# Editing a minibinder against a DsrH family protein from Methanothrix

Our target, the DsrH family protein, has this sequence: MGPVVFLVDSPPYSYERAFGALNAAAVCLPIGSAVALYADGVYLALADQRGHLAGLLYAYPEIDVFAHEPSMAERGLLSCDLLDRVEMLDDLEFVERIKSFRAMVVM

Our starting minibinder, 84 residues long, has this one: HDIFELLEDFKIVVFSGKFMDLVFRYFEENPDDDDEDEIDDFVQTEELSPFVNGDNAELVKYIVRQLLPNFDSFFGAFLRRRDD

Co-folded model of the target and the binder:
């Protein structure tokens, strides 16, 4: 069944998919879960987040979070104040991390 | 840049907007349903068959079972404001 990784590829401002993925990752913790930030989802890595999606991450410190570094670079986010818990991975590292899970869930 | 080419052979489960629409519709039609047998029947419906196949069926069932009983606490206030 698990472990599973949830891909967040939309910004927090487009709520439904990012919010759903974060909640699904939280309820999947008993089987093992993580969150992968890709494309516009990498905005969740910013330390100064406004909105309850950021609160969800703080409420579940057990959820491993990693981010696609090229997506961060493309958006100019590498110079920003970022959450310490978010691991930055290049293309190959990101894919290899995802493949360490049984499946990737895209919501 | 496009990691999906590197993931071509990997197990990817897409819970698209179509999937979430089906889950929301079930919840709207069965708002008090916490019966495991009825949730199990829902997960096995033909409408969900594109999202539930042999290797991912247990995972999909687990996720739906966790989301449906807790939908109000996670999504309900947001969805109800949207529906007014």
């Amino acid at each position: 069944m698990g472990p599973v990784v949830f891909l967040v590829d939309s910004p927090p401002y487009s709520y439904e998919r990012a919010f759903g993925a974060l909640n699904a990752a939280a309820v999947c913790l008993p089987i093992g879960s993580a969150v992968a930030l890709y494309a516009d989802g990498v905005y969740l890595a910013l330390a100064d987040q406004r909105g309850h999606l950021a609160g969800l991450l703080y409420a579940y410190p057990e959820i491993d979070v990693f981010a696609h570094e090229p997506s961060m670079a493309e958006r100019g986010l590498l110079s920003c104040d970022l959450l310490d818990r978010v691991e930055m991975l290049d293309d190959l590292e990101f894919v290899e991390r995802i493949k360490s899970f049984r499946a990737m869930v895209v919501m | 840049h496009d990691i999906f080419e590197l993931l071509e052979d990997f197990k990817i489960v897409v819970f698209s907007g179509k999937f979430m629409d089906l889950v929301f519709r079930y919840f709207e039609e069965n708002p008090d349903d916490d019966d495991e047998d009825e949730i199990d029947d829902f997960v096995q419906t033909e409408e969900l068959s594109p999202f539930v196949n042999g290797d991912n069926a247990e995972l999909v069932k687990y996720i739906v079972r966790q989301l449906l009983p807790n939908f109000d606490s996670f999504f309900g206030a947001f969805l109800r404001r949207r529906d007014d």

Let's walk around the site. The binder's opening loop lays Ile3, Leu6, Leu7 and Phe10 across a largely hydrophobic patch that includes target Tyr38, Phe94, Val95, Ile98 and Met104. Binder Lys11, Val13 and Phe15 then pair, backbone to backbone, with the target's last strand at Met104 and Val106. Further on, the binder's fourth helix covers target Val27, Cys28 and Ile31, and its tail reaches target Glu16, Phe19 and Asn23.

All the structures and binding changes we discuss come from computation, not measurement. Each design is made from, and compared with, the best so far, which we call the parent sequence.

## I3L/F15Y/E58M

Binder Ile3 rests against target Tyr38, His68, Phe94 and Val95. Phe15 lies on target Val105 and Met107, and Glu58 grazes target Met1. Carrying I3L/F15Y/E58M, the binder is predicted to bind worse than the parent sequence. No reliable pose emerges, so we have no contacts to explain why.

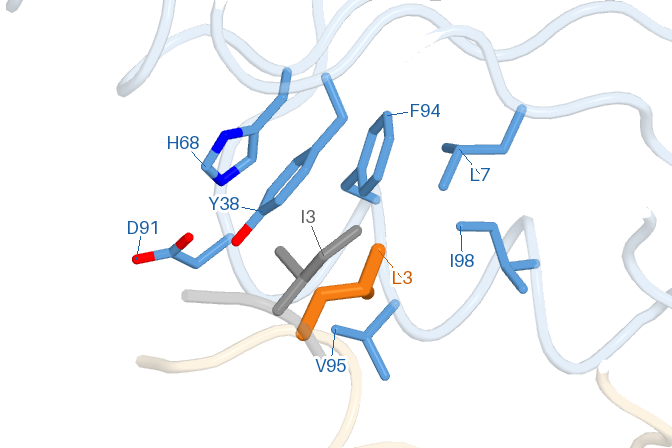
I3L among target residues including Tyr38, Phe94 and Val95, with the old side chain gray, the new one orange and the target's residues blue. Each close-up shows one of several predicted models, with close polar atoms joined by dashes; the text counts only contacts that most of the models share.

## E58D/Q66E/F74Y

Besides Glu58, this design changes binder Gln66, which touches target Val27, and Phe74, which touches target Asn23. Following E58D/Q66E/F74Y, the modelled complex is about equally stable, and the parent sequence stays. The old contacts persist, and Tyr74 adds target Phe19. These similarly shaped side chains seem to do much the same job.

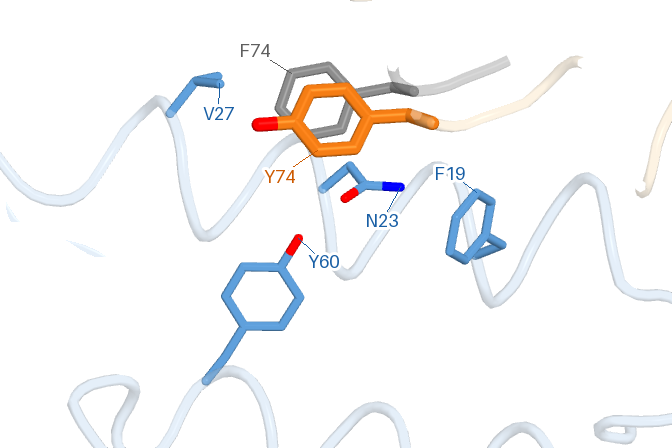
F74Y with target Phe19, Asn23, Val27 and Tyr60.

## G17P/Q66R

Gly17, in the binder's first helix, brushes target Arg17, while Gln66 sits on target Val27. Owing to G17P/Q66R, the complex is predicted to strengthen, and this becomes the parent sequence. Pro17 and Arg66 keep the same partners, so contacts don't explain the gain. Proline restricts the backbone and might steady the segment just after the paired strand, but either edit could be responsible.

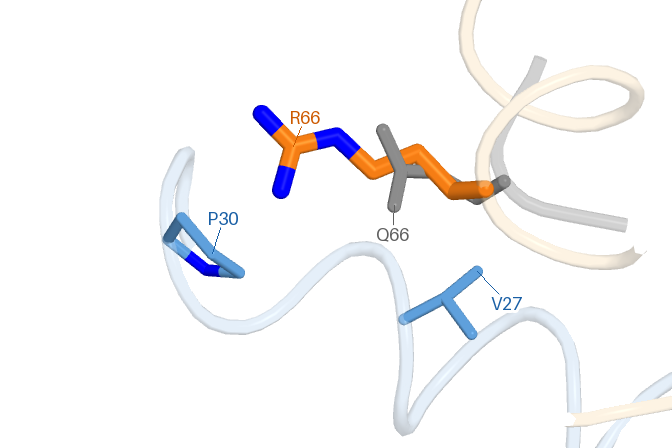
Q66R beside target Val27 and Pro30.

## L6R/F10N/S73L

Binder Leu6 leans on target Val95, Phe10 spreads over several target residues from Ile98 to Met104, and Ser73 has no steady partner. With L6R/F10N/S73L, interaction with the target is expected to be favoured, and we carry all three edits forward.

Arg6 keeps target Val95 and adds a salt bridge to target Asp91. Arginine suits such a spot, offering a hydrocarbon stem and a charged tip. Asn10 and Leu73 make only glancing contact, but binder Ile3 and Phe4 now reach target Met104. Perhaps the charge pair and the resettled loop outweigh the lost ring.

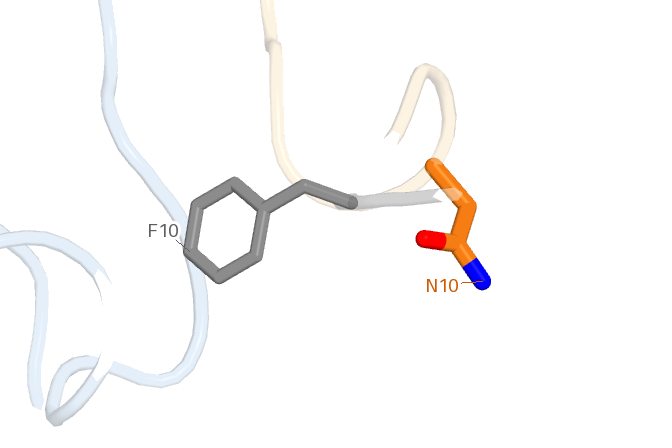
F10N, with the old binder laid onto the new pose and no target residue near enough to draw.

## N70H/F71R/D83E

In the binder's tail, Asn70 touches target Val27, while Phe71 and Asp83 make no lasting contact. By the model's reckoning, N70H/F71R/D83E is a stronger binder than the parent sequence, and it takes over that role.

His70 stays on target Val27, and Arg71 and Glu83 remain unengaged. Elsewhere, binder Pro17 settles on target Arg17, Leu59 reaches target Arg102, and Arg66 moves its packing from target Val27 to Pro30. The benefit may therefore be indirect.

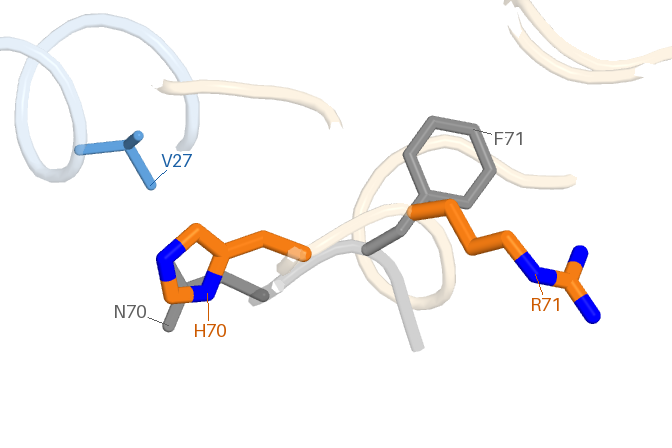
N70H and F71R with target Val27.

## A77P/F78Y

Binder Ala77 lies against target Glu16 and Arg17, and Phe78 against target Arg17, Gly20 and Met107. If the binder takes on A77P/F78Y, its predicted engagement is severely impaired. Pro77 retains only target Glu16, and Tyr78 just skims target Arg17. A constrained backbone next to a larger, more polar ring may keep the tail from seating.

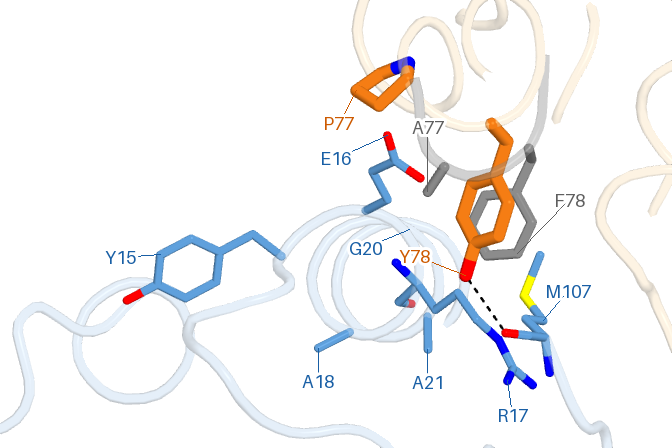
A77P and F78Y near target residues including Glu16, Arg17, Gly20 and Met107.

## G54P/F78Y

Now the same edit at Phe78 comes with one at binder Gly54, a loop residue without a regular target partner. Carrying G54P/F78Y, the binder is predicted to bind like the parent sequence, which we keep. Tyr78 holds target Arg17 and Met107 and hydrogen bonds to the latter's backbone. So tyrosine can fit here, at least with alanine beside it.

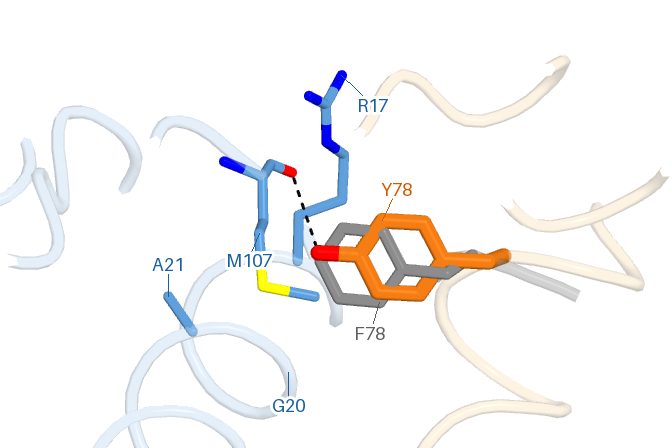
F78Y with target Arg17, Gly20, Ala21 and Met107.

## I3L/K11Q

Binder Ile3 now nestles among target Tyr38, Phe94, Ile98 and Met104. Lys11 lies along target Lys99 and hydrogen bonds to the target backbone at Lys99, Phe101 and Met104. Following I3L/K11Q, the computed complex is less stable.

Leu3 adds target Leu7 but loses a backbone hydrogen bond to target Tyr38. Gln11 keeps its hydrogen bonds but gives up the packing against target Lys99. Small losses may be adding up.

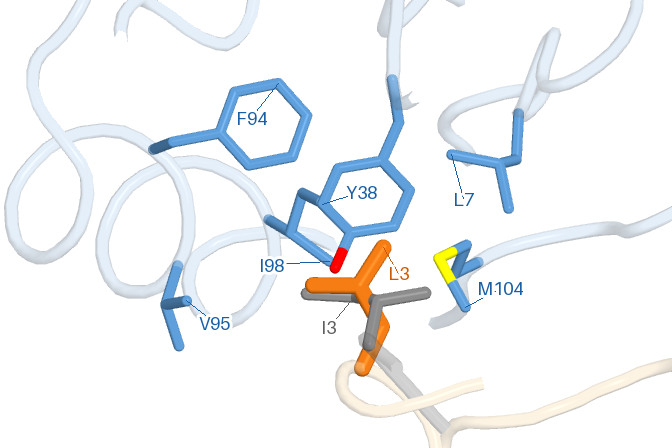
I3L amid target Leu7, Tyr38, Phe94, Val95, Ile98 and Met104.

## K11Q/F78Y

Here two familiar edits meet, at binder Lys11, beside target Lys99, and Phe78, over target Gly20. With K11Q/F78Y, the complex is predicted to hold together as before, and the parent sequence stays. Gln11 preserves the hydrogen bonds, and Tyr78 again bonds to the backbone of target Met107. A positive charge at binder position 11 appears dispensable in this setting.

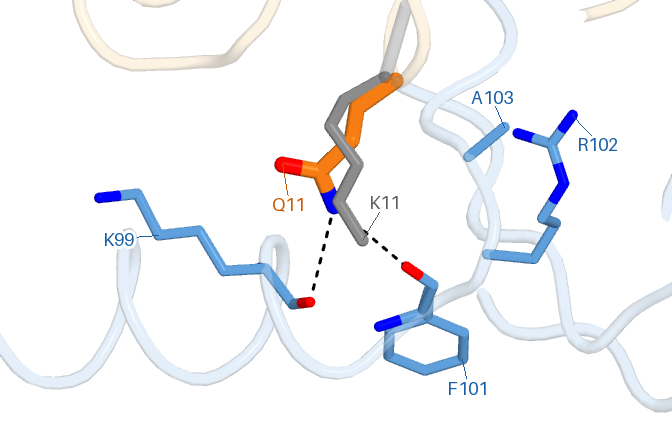
K11Q with target Lys99, Phe101, Arg102 and Ala103.

## I3L/G76D/A77P

Binder Ile3 occupies its hydrophobic patch, Gly76 has no steady contact, and Ala77 touches target Glu16 and Arg17. Under I3L/G76D/A77P, the modelled interaction is essentially unaffected, so we keep the parent sequence.

Leu3 again reaches target Leu7, Asp76 sits near the like charge of target Glu16, and Pro77 lets go. Those tail contacts look unfavourable and don't explain the tie. Notice that A77P and F78Y are each tolerated in other company, which suggests their earlier cost comes from combining them.

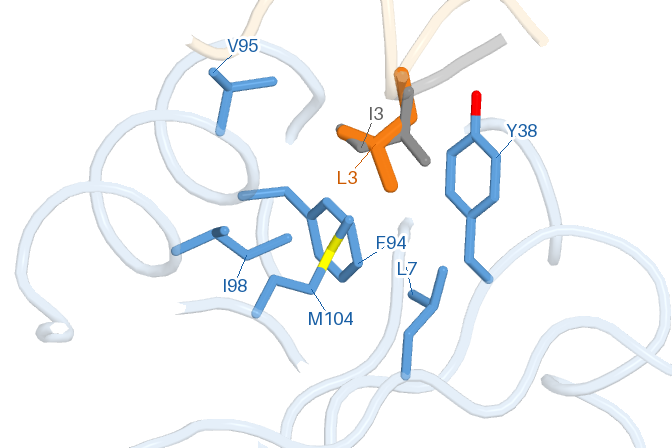
I3L with target residues including Leu7, Tyr38, Phe94 and Ile98.

## R66M/L73H/A77Q

Binder Arg66 hydrogen bonds to the backbone of target Val27 and rests on target Pro30. Leu73 holds target Asn23, and Ala77 meets target Glu16 and Arg17. By the model's reckoning, R66M/L73H/A77Q is a weaker binder than the parent sequence. Met66 touches target Val27 but cannot donate arginine's hydrogen bond, while His73 and Gln77 hardly reach the target. Any of these losses could contribute.

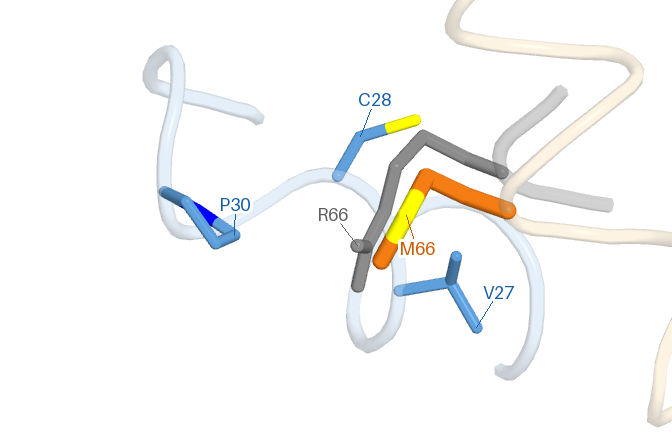
R66M beside target Val27, Cys28 and Pro30.

## K11V/I12W

Binder Lys11 ties the approach to the strand onto the target backbone, while Ile12 only brushes target Met104 and Val106. If the binder takes on K11V/I12W, its engagement is expected to be greatly impaired.

Val11 loses the hydrogen bonds to target Lys99, Phe101 and Met104, and Trp12 lies on target Arg102. Valine has no polar tip to offer backbone carbonyls, which is a plausible cause, though the bulky tryptophan may also disturb the strand.

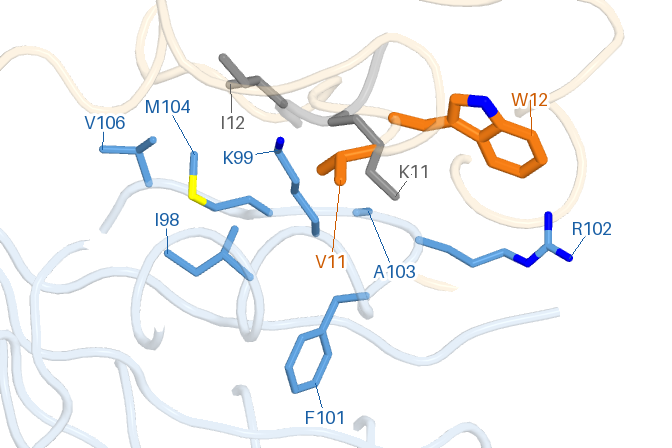
K11V and I12W with target residues including Lys99, Phe101, Arg102 and Met104.

## L59F/Y62H/F74L

On the binder's fourth helix, Leu59 contacts target Met1, Val4 and Arg102, and Tyr62 contacts target Met1 and Ile31. In the tail, Phe74 covers target Gly20, Asn23, Ala24 and Met107. Carrying L59F/Y62H/F74L, the binder is predicted to bind worse than the parent sequence.

The pose shifts, with Phe59 losing target Val4, His62 losing target Ile31 and Leu74 losing target Met107. The original sizes probably match this surface better.

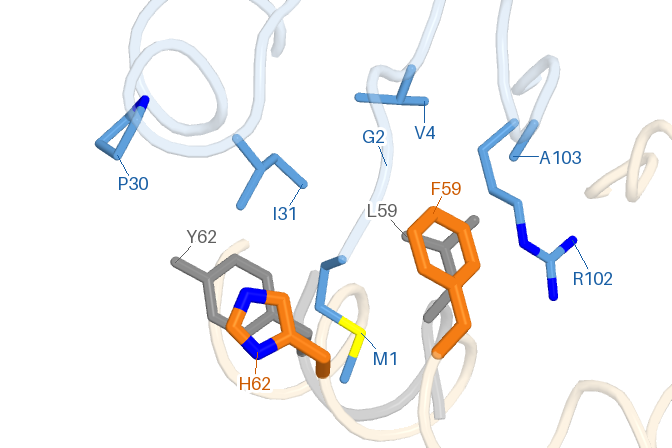
L59F and Y62H with target residues including Met1, Val4, Ile31 and Arg102.

## L59F/G76W

This design changes binder Leu59, seated on target Val4, along with the unengaged Gly76. Following L59F/G76W, the modelled complex is far less stable. Phe59 again trades target Val4 for Ala103, the pose again moves, and Trp76 finds no steady partner. The repeated shift suggests that a ring fits poorly at position 59, although losing glycine's flexibility could also hurt the tail.

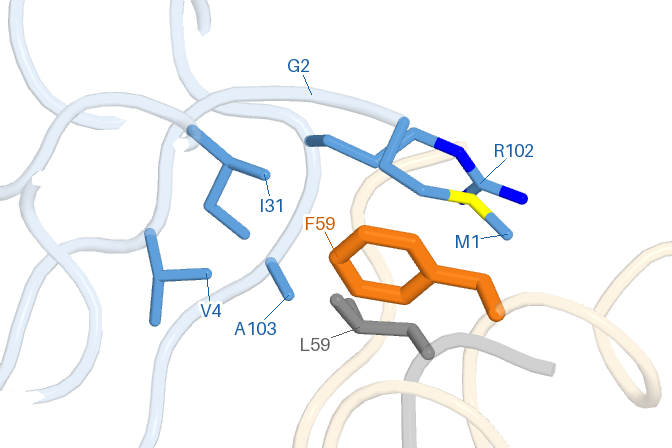
L59F with target residues including Met1, Val4, Arg102 and Ala103.

## R6Q/K11R/L73R

Binder Arg6 pairs with target Asp91, Lys11 lies along target Lys99, and Leu73 rests on target Asn23. Owing to R6Q/K11R/L73R, the complex is predicted to weaken sharply.

Gln6 keeps target Val95 but has no charge for the salt bridge. Arg11 retains its hydrogen bonds without the packing, and Arg73 hydrogen bonds to target Asn23 and Tyr60. The new polar contacts apparently fail to make up for the lost charge pair and packing.

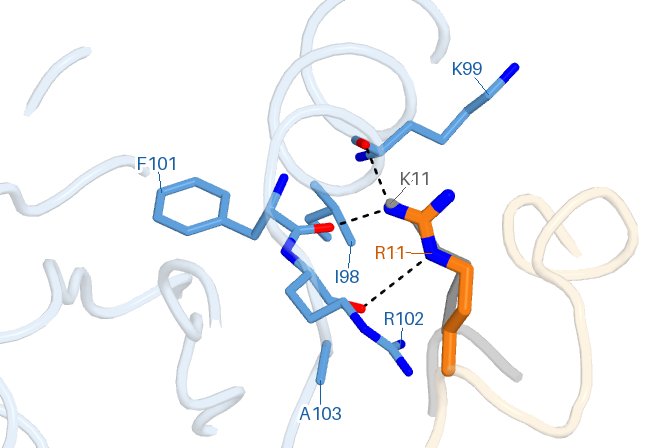
K11R with target Ile98, Lys99, Phe101, Arg102 and Ala103.

## L7I/Y62V

The binder's Leu7 fits against target Ile98, Lys99 and Met104, and its Tyr62 spans target Met1 and Ile31. Under L7I/Y62V, interaction with the target is computed to be disfavoured. Ile7 loses target Lys99, Val62 loses target Met1, and the binder sits differently. Both replacements branch close to the backbone and may lack the reach these positions need.

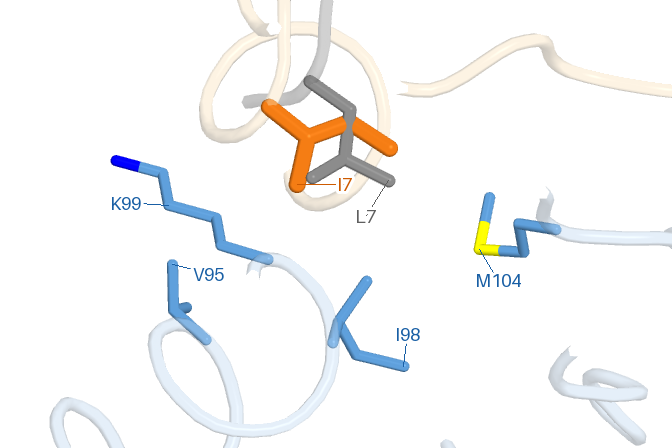
L7I with target Val95, Ile98, Lys99 and Met104.

## G76P/A77V/F78Y

Back in the binder's tail, Gly76 is free of steady contact, while Ala77 and Phe78 together cover target Glu16, Arg17, Gly20 and Met107. By the model's reckoning, G76P/A77V/F78Y is a much weaker binder than the parent sequence. Val77 keeps only target Glu16, and Tyr78 disengages. Once again, tyrosine seems unable to settle when its neighbours are more constrained.

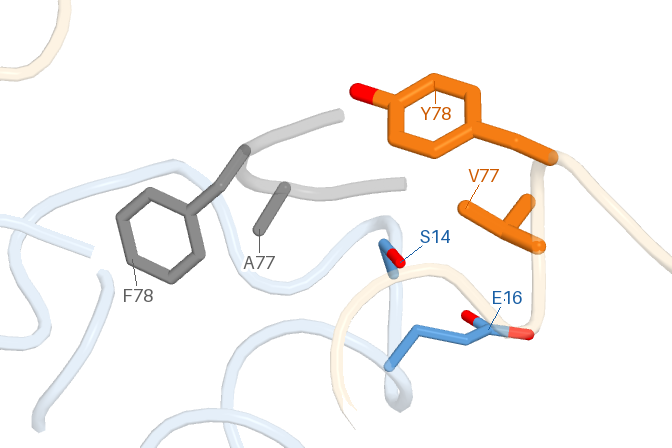
A77V and F78Y with target Ser14 and Glu16, the old binder laid onto the new pose.

## What this target wants from a binder

Our best design overall combines G17P/Q66R, L6R/F10N/S73L and N70H/F71R/D83E, and it is predicted to bind far better than the start, with a confidently modelled interface.

Here is its sequence: HDIFERLEDNKIVVFSPKFMDLVFRYFEENPDDDDEDEIDDFVQTEELSPFVNGDNAELVKYIVRRLLPHRDLFFGAFLRRRED

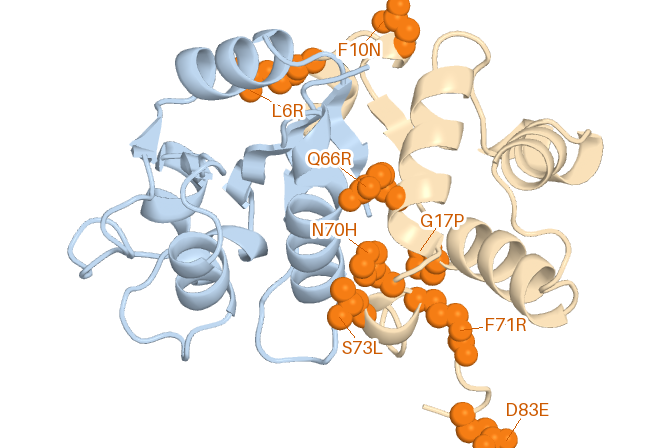
The whole final complex, with the target pale blue, the binder pale orange and the side chains that differ from the start as orange spheres.

Because the edits come in groups, lessons about single positions are inferences. In the binder's opening loop, the predictions favour hydrophobic side chains at 3, 4 and 7 around target Met104, and arginine at 6 to reach target Asp91. Position 10 can do without a ring. Position 11 suits a long hydrogen bond donor such as lysine, leading into the strand pairing made by binder Val13 and Phe15.

Along the binder's fourth helix, they favour leucine at 59, tyrosine at 62 and arginine at 66, which bonds to the target backbone. In the tail, they favour Leu73 against target Asn23, a small residue at 77, and aromatic rings at 74 and 78 near target Gly20 and Met107.

The predictions argue against combinations that remove the salt bridge at binder position 6 or the polar tip at 11, enlarge 59, shorten 62, or stiffen the tail beside a tyrosine at 78.